Minibinder design against the Hpt domain-containing protein from Oxynema

Target, the Hpt domain-containing protein from Oxynema: MFDFERLEEISGGDLEFQREILEAFLEDSRETLVRVRQSWQSQDAGAIADGAHQIKGSSSNVGASSIQKIALELESQAKQGNLTDTLACIEGLEEQLDGVSLFIRERLSA

Starting binder, a minibinder of 68 residues: LKKLTPKERKKARKNRKRYFRRFNYYTNNGISPDDAVALILAEPDDDDFDADDYFSLLRFLAALAAAA

All structures and outcomes here come from a structure prediction model; none of them was measured in an assay.

The first step made four edits to the starting binder: A12V, K17V and Y19S in helix 1, and A63V in helix 3. K17 lay against the target's E27 and formed salt bridges with its E27 and E31. A63 made only faint contact with the target's I10, while A12 and Y19 had no steady contact with the target. The combination was superior by the score, so all four edits were carried forward into the parent sequence, meaning the best design so far. The binder's pose shifted. V17 now lay against the target's F17 and E20, and V63 against its E9 and I10, with a backbone H-bond to R6. The binder's R13 gained a salt bridge with the target's E20, while R21 lost its bridge to E31. A likely reason is that valine, being nonpolar, suits the target's F17 better than lysine did, but the four edits were not separated.

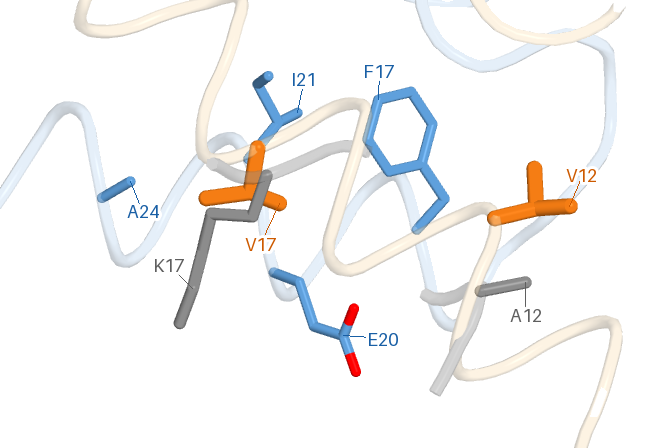
Close-up of K17V and A12V near the target's F17, E20, I21 and A24, with the old side chains in gray, the new ones in orange and the target's residues in blue. Dashes in these pictures mark polar contacts in a single prediction; the text follows the consensus of the predictions, so the two can differ.

The next step combined L1I, F20W, R21Q and L64A. In the parent sequence, F20 sat against the target's I21, F25 and V62. R21 packed on the target's A24 and formed salt bridges with E27 and D28. L64 touched the target's I10, and L1, in the loop before helix 1, had no steady contact. The result was a large predicted loss, and the parent sequence stayed as it was. The model found no dependable placement for this variant, so its contacts can't be read. Replacing R21 with uncharged glutamine probably cost the pairing with the target's acids, though any of the four edits could have contributed.

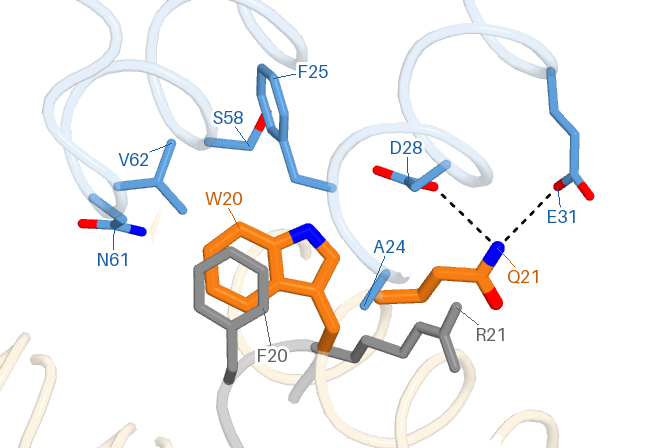
Close-up of F20W and R21Q, with the target's A24, F25, D28, E31, S58, N61 and V62.

A67G was tried alone, near the end of helix 3, where A67 rested against the target's R6. The edit was predicted to stabilize the complex, and G67 joined the parent sequence. The contact with R6 became fainter, as expected when a side chain shrinks to a hydrogen. That lighter contact does not explain the gain.

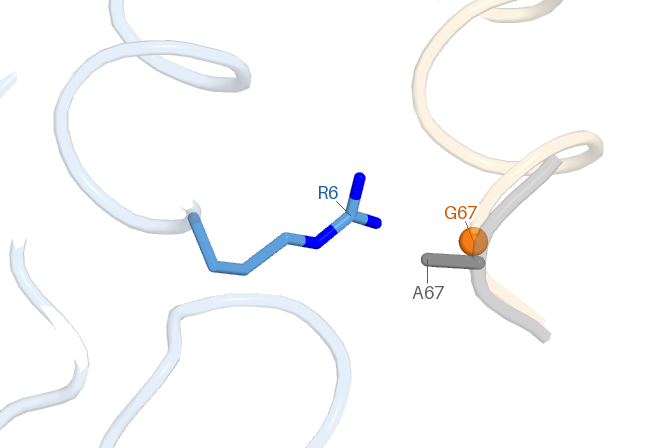
Close-up of A67G beside the target's R6.

The following step brought together V17I, A51P, D52N and V63A. V17 lay against the target's F17 and E20. V63 packed on E9 and I10, with its backbone H-bonded to R6. A51 and D52, in helix 3, had no steady contact with the target. The set came out behind in the prediction, and none of it was kept. Yet I17 held both of its contacts and added the target's I21, A63 kept everything V63 had touched, and the binder's F20 gained the target's A24. The contacts therefore do not explain the loss, and they show that more contact need not mean a better prediction.

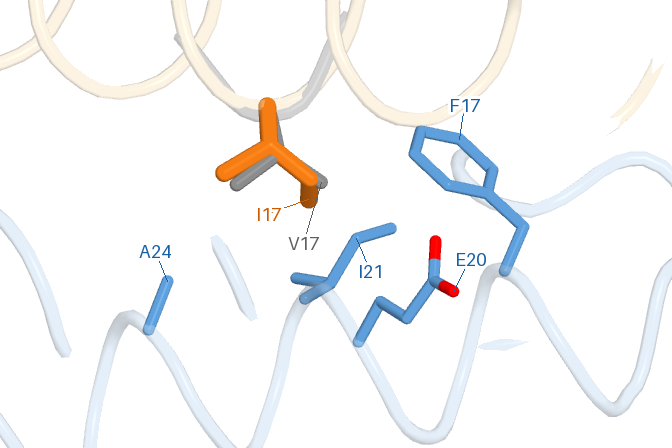
Close-up of V17I, with the target's F17, E20, I21 and A24.

R13I, F20M, R21M and F60Y came next. R13 packed on the target's E16, F17 and E20 and formed salt bridges with both glutamates. R21 paired with the target's E27 and D28 and also touched A24. F20 covered I21, F25 and V62, and F60, in helix 3, covered I10, F17 and I21. Together the edits were predicted to be strongly deleterious, so the parent sequence was unchanged. No trustworthy pose emerged. Two arginines facing acidic residues had become uncharged, which may account for part of the damage, but the two edited phenylalanines can't be ruled out.

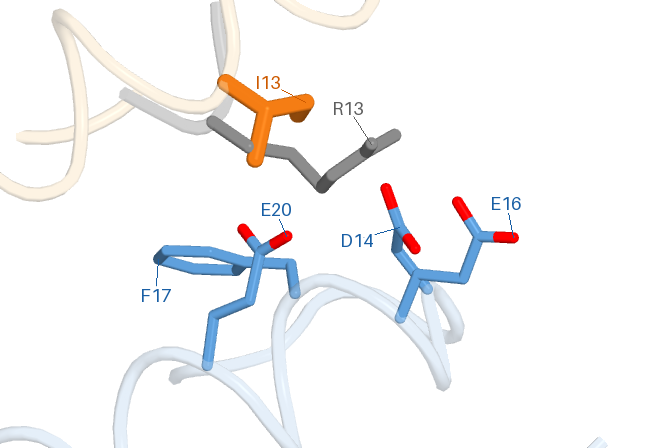
Close-up of R13I, with the variant laid onto the earlier design's pose and the target's D14, E16, F17 and E20 drawn.

K3P changed a single loop residue ahead of helix 1, one with no steady contact with the target. It was inferior by the score and was dropped. P3 touched nothing on the target either, so the interface offers no explanation. Proline is stiffer than lysine and carries no charge, and the cost may lie within the binder itself.

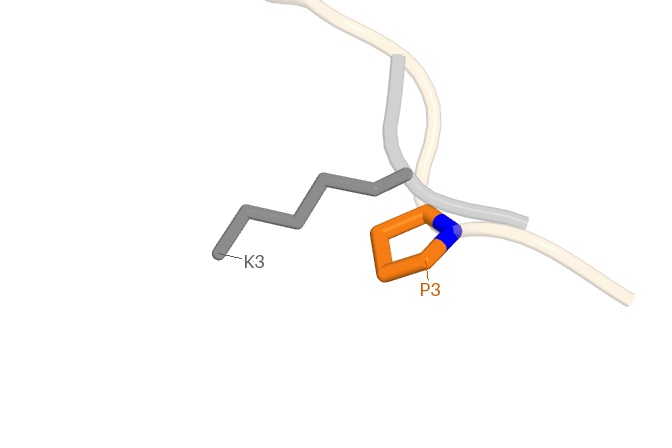
Close-up of K3P, with no target residue close enough to be drawn.

Another group of four consisted of R16K, F20G, F60R and A68G. R16 lay against the target's F17, F20 against I21, F25 and V62, and F60 against I10, F17 and I21. A68, at the binder's end, made only slight contact with N61. The group was predicted to destabilize the complex severely, and the parent sequence stood. Again the model gave no pose worth reading. Glycine leaves F20's place empty, and arginine puts a charge where F60 had met mostly nonpolar residues. Either could plausibly be costly, but the step can't say which was.

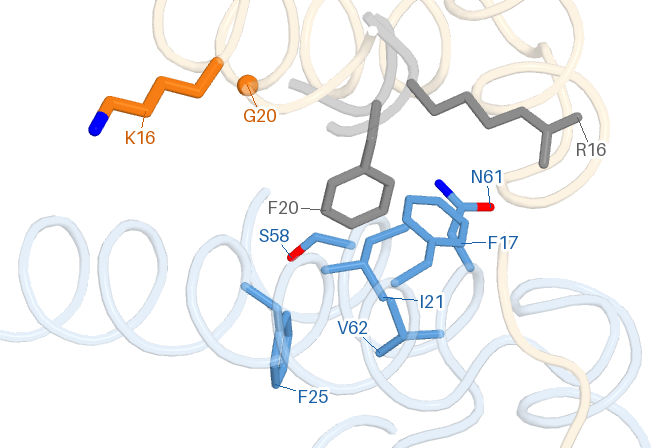
Close-up of F20G and R16K, with the variant laid onto the earlier design's pose and the target's F17, I21, F25, S58, N61 and V62 drawn.

F20I then tested that helix 1 position by itself, replacing the phenylalanine that touched the target's I21, F25 and V62. The edit was predicted to be neutral and was not carried forward. I20 kept only the contact with I21, and the binder's F60 also lost its contact with I21. Isoleucine is smaller but still nonpolar, which may be why the loss of contact cost so little.

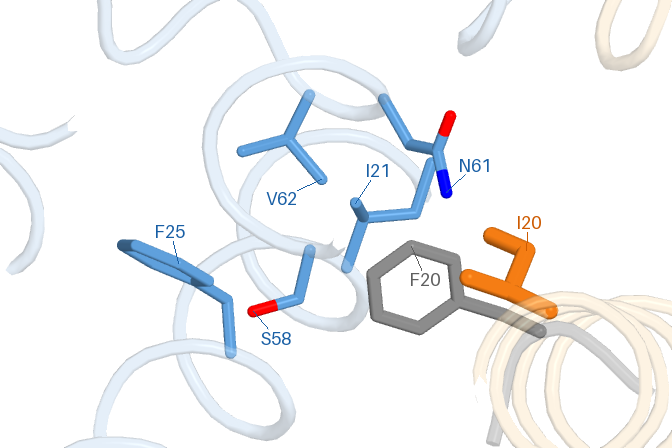
Close-up of F20I, with the target's I21, F25, S58, N61 and V62.

F60I made the matching change in helix 3, where F60 touched the target's I10, F17 and I21. This single edit brought a large predicted loss, and F60 stayed. I60 reached only F17. Two new polar contacts did not make up for it: a salt bridge from the binder's R16 to the target's D14, and an H-bond from the side chain of R59 to the backbone of E9. The smaller side chain, which also lacks an aromatic ring, probably fills this nonpolar site poorly.

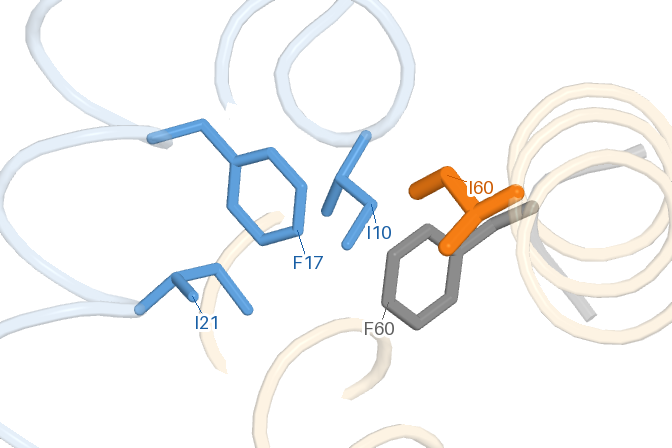
Close-up of F60I, with the target's I10, F17 and I21.

N28A changed a residue toward the end of helix 1 that packed on the target's Q54. It came out ahead in the prediction, and A28 entered the parent sequence. A28 still packed on Q54, so the listed contacts do not account for the gain. They do suggest that asparagine's polar group was not needed there.

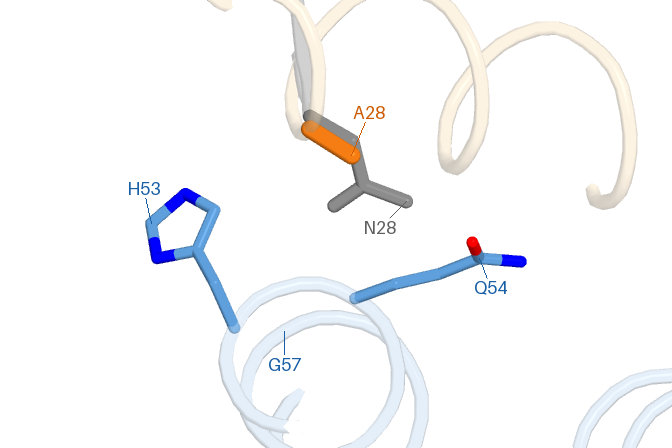
Close-up of N28A, with the target's H53, Q54 and G57.

Y26M altered a helix 1 residue with no steady contact with the target. By the score it was level with the parent sequence, which was kept. M26 made no steady contact either. Elsewhere, the backbone of the binder's L64 gained an H-bond to the target's R6, while F60 lost its contact with I10. Any effect of those shifts was too small to register.

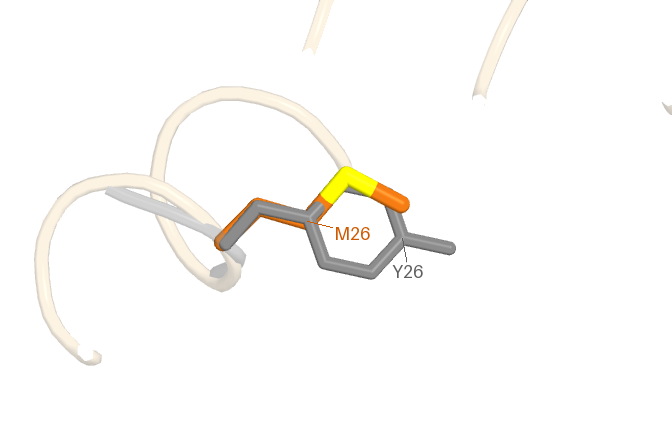
Close-up of Y26M, with no target residue close enough to be drawn.

L39R placed a positive charge in helix 2, at a position that did not steadily touch the target. The prediction showed no real change, and the edit was not adopted. R39 stayed clear of the target, and L64 again gained the backbone H-bond to R6. With no steady contact before or after, a neutral result is unsurprising.

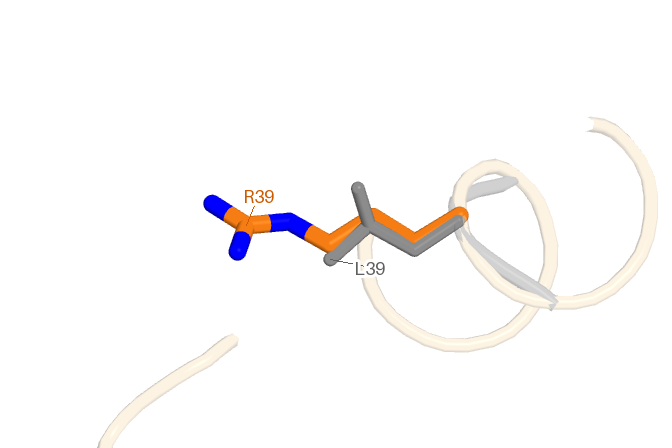
Close-up of L39R, with no target residue close enough to be drawn.

R13K, R16N, F60L and A68L were then made together. R13 touched the target's E16, F17 and E20, with a salt bridge to E20. R16 lay against F17, F60 met I10, F17 and I21, and A68 barely reached N61. The combination was far inferior by the score, and the parent sequence held. K13 now bridged to the target's D14 and E16 but no longer touched E20. N16 kept F17, L60 kept I10 and F17 but lost I21, and L68 had no steady contact. The binder's F20 lost F25, while the side chain of R59 gained H-bonds to the backbones of E9 and I10. The non-aromatic leucine at position 60 may be part of the cause, in line with F60I, but the step does not isolate it.

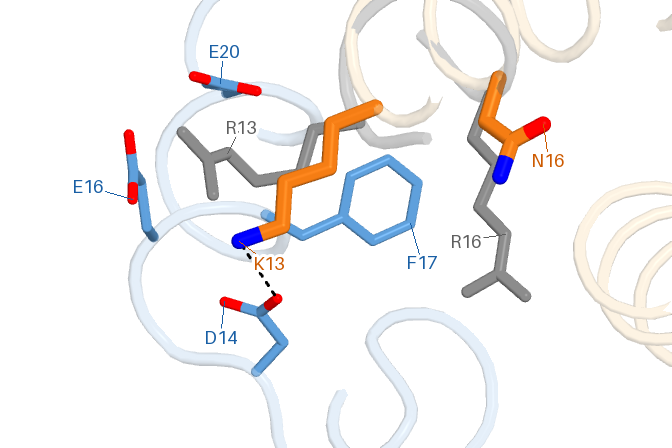
Close-up of R13K and R16N, with the target's D14, E16, F17 and E20.

L58K replaced a helix 3 residue that had no steady contact with the target. It was predicted to be neutral, and L58 was retained. K58 did not settle on the target, and once more the only change was the H-bond from L64's backbone to R6. That bond had now appeared in three neutral variants, so it is a poor sign of improvement on its own.

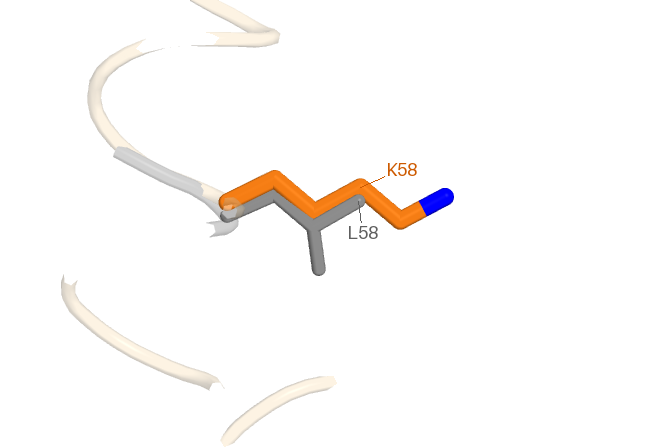
Close-up of L58K, with no target residue close enough to be drawn.

R16K, V17L, F23I and V63I followed as a set. R16 lay against the target's F17, V17 against F17 and E20, and V63 against E9 and I10, with its backbone bonded to R6. F23 only grazed N61. The set was predicted to be highly deleterious, and nothing from it was kept. The model could not place the variant with confidence. All four replacements kept the charge or nonpolar character of the original, so the cause may be size or shape, but no single edit can be blamed.

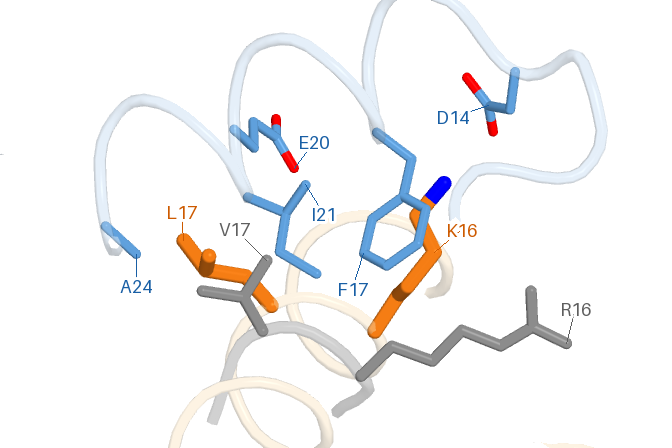
Close-up of V17L and R16K, with the variant laid onto the earlier design's pose and the target's D14, F17, E20, I21 and A24 drawn.

R13Q, F20Y, R21K and V63I were combined next. R13 bridged to the target's E20, R21 bridged to E27 and D28, F20 covered I21, F25 and V62, and V63 held E9, I10 and R6. This was another large predicted loss, and the parent sequence remained. Y20 kept its nonpolar contacts, added A24 and formed a side-chain H-bond to the backbone of S58. I63 kept all of V63's contacts. Q13, however, had only F17 and an H-bond to D14, and K21 only A24. The binder's R9 gained salt bridges with D14 and E16. The likeliest reason is the lost charge pairing with E20, E27 and D28, which R9 did not replace.

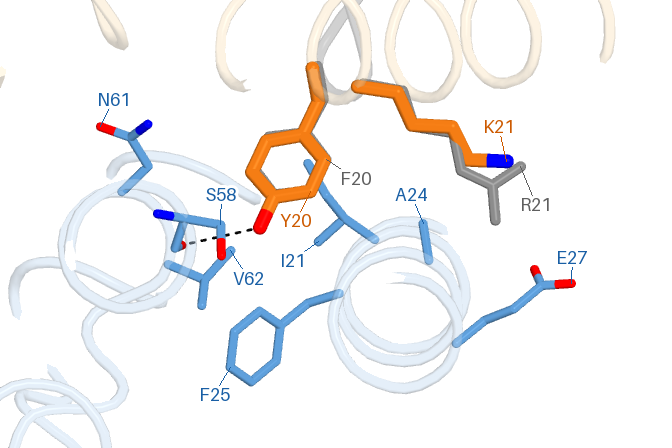
Close-up of F20Y and R21K, with the target's I21, A24, F25, E27, S58, N61 and V62.

A51P, seen earlier in a group, was tried alone in helix 3, where A51 had no steady contact with the target. It came out behind in the prediction and was rejected. P51 did not touch the target, but V17 lost F17 and F60 lost I21, while F23 gained N61 and L64's backbone gained R6. Proline is the stiffer residue and may have disturbed the helix that carries F60. The edit could explain some of the earlier group's loss, though not necessarily all of it.

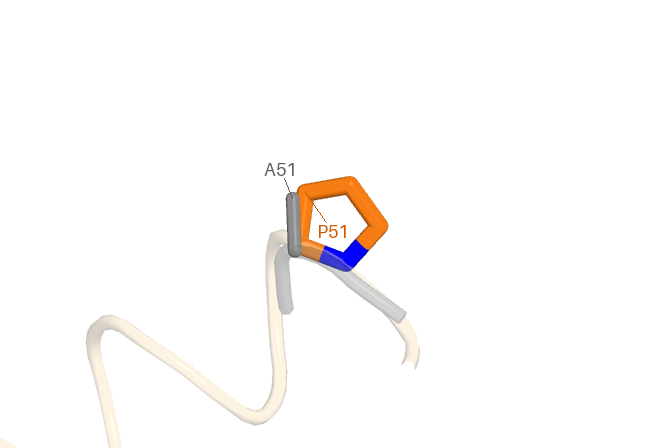
Close-up of A51P, with no target residue close enough to be drawn.

The best design overall is therefore the parent sequence as it stood after N28A. It differs from the starting binder by A12V, K17V, Y19S, N28A, A63V and A67G, and it is far superior by the score.

Best design: LKKLTPKERKKVRKNRVRSFRRFNYYTANGISPDDAVALILAEPDDDDFDADDYFSLLRFLAVLAAGA

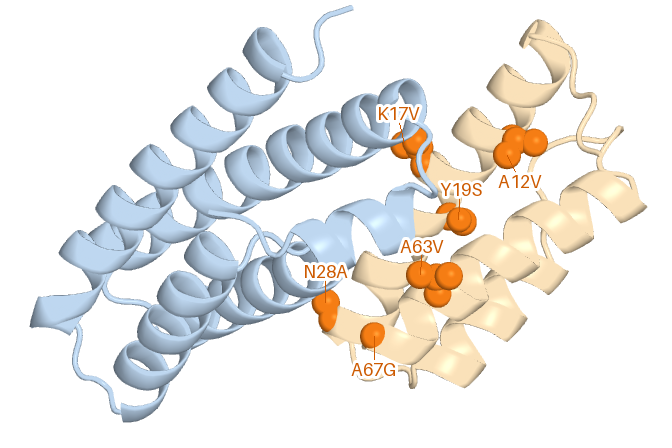
The whole complex, with the target in pale blue, the binder in pale orange and the side chains that differ from the start shown as orange spheres.

The predictions favor a binder that lays two helices on this target, with nonpolar side chains at the center and arginines facing the acids. The clearest requirement is F60, against the target's I10, F17 and I21. Isoleucine alone was costly there, and tyrosine, arginine and leucine appeared only in groups that lost heavily. Position 20 needs a nonpolar side chain but looks more forgiving, since isoleucine was neutral.

R13 and R21 are best left as arginines, facing E20 and E27/D28. Every group that changed either one lost heavily, although none tested it alone. R16, against F17, has the same record and the same doubt. Valine is favored at 17, against F17 and E20, and at 63, against E9 and I10, but only from grouped edits. N24, which packs on S58 and H-bonds to N61, was never tested and is a sensible residue to leave alone. Small residues are favored at 28 and 67.

The predictions advise against proline at 3 and 51, even though neither position touches the target. They also caution against judging a variant by its number of contacts, because several variants gained contacts without improving. Positions 26, 39 and 58 tolerated their single edits, which makes them reasonable places to adjust other properties of the binder.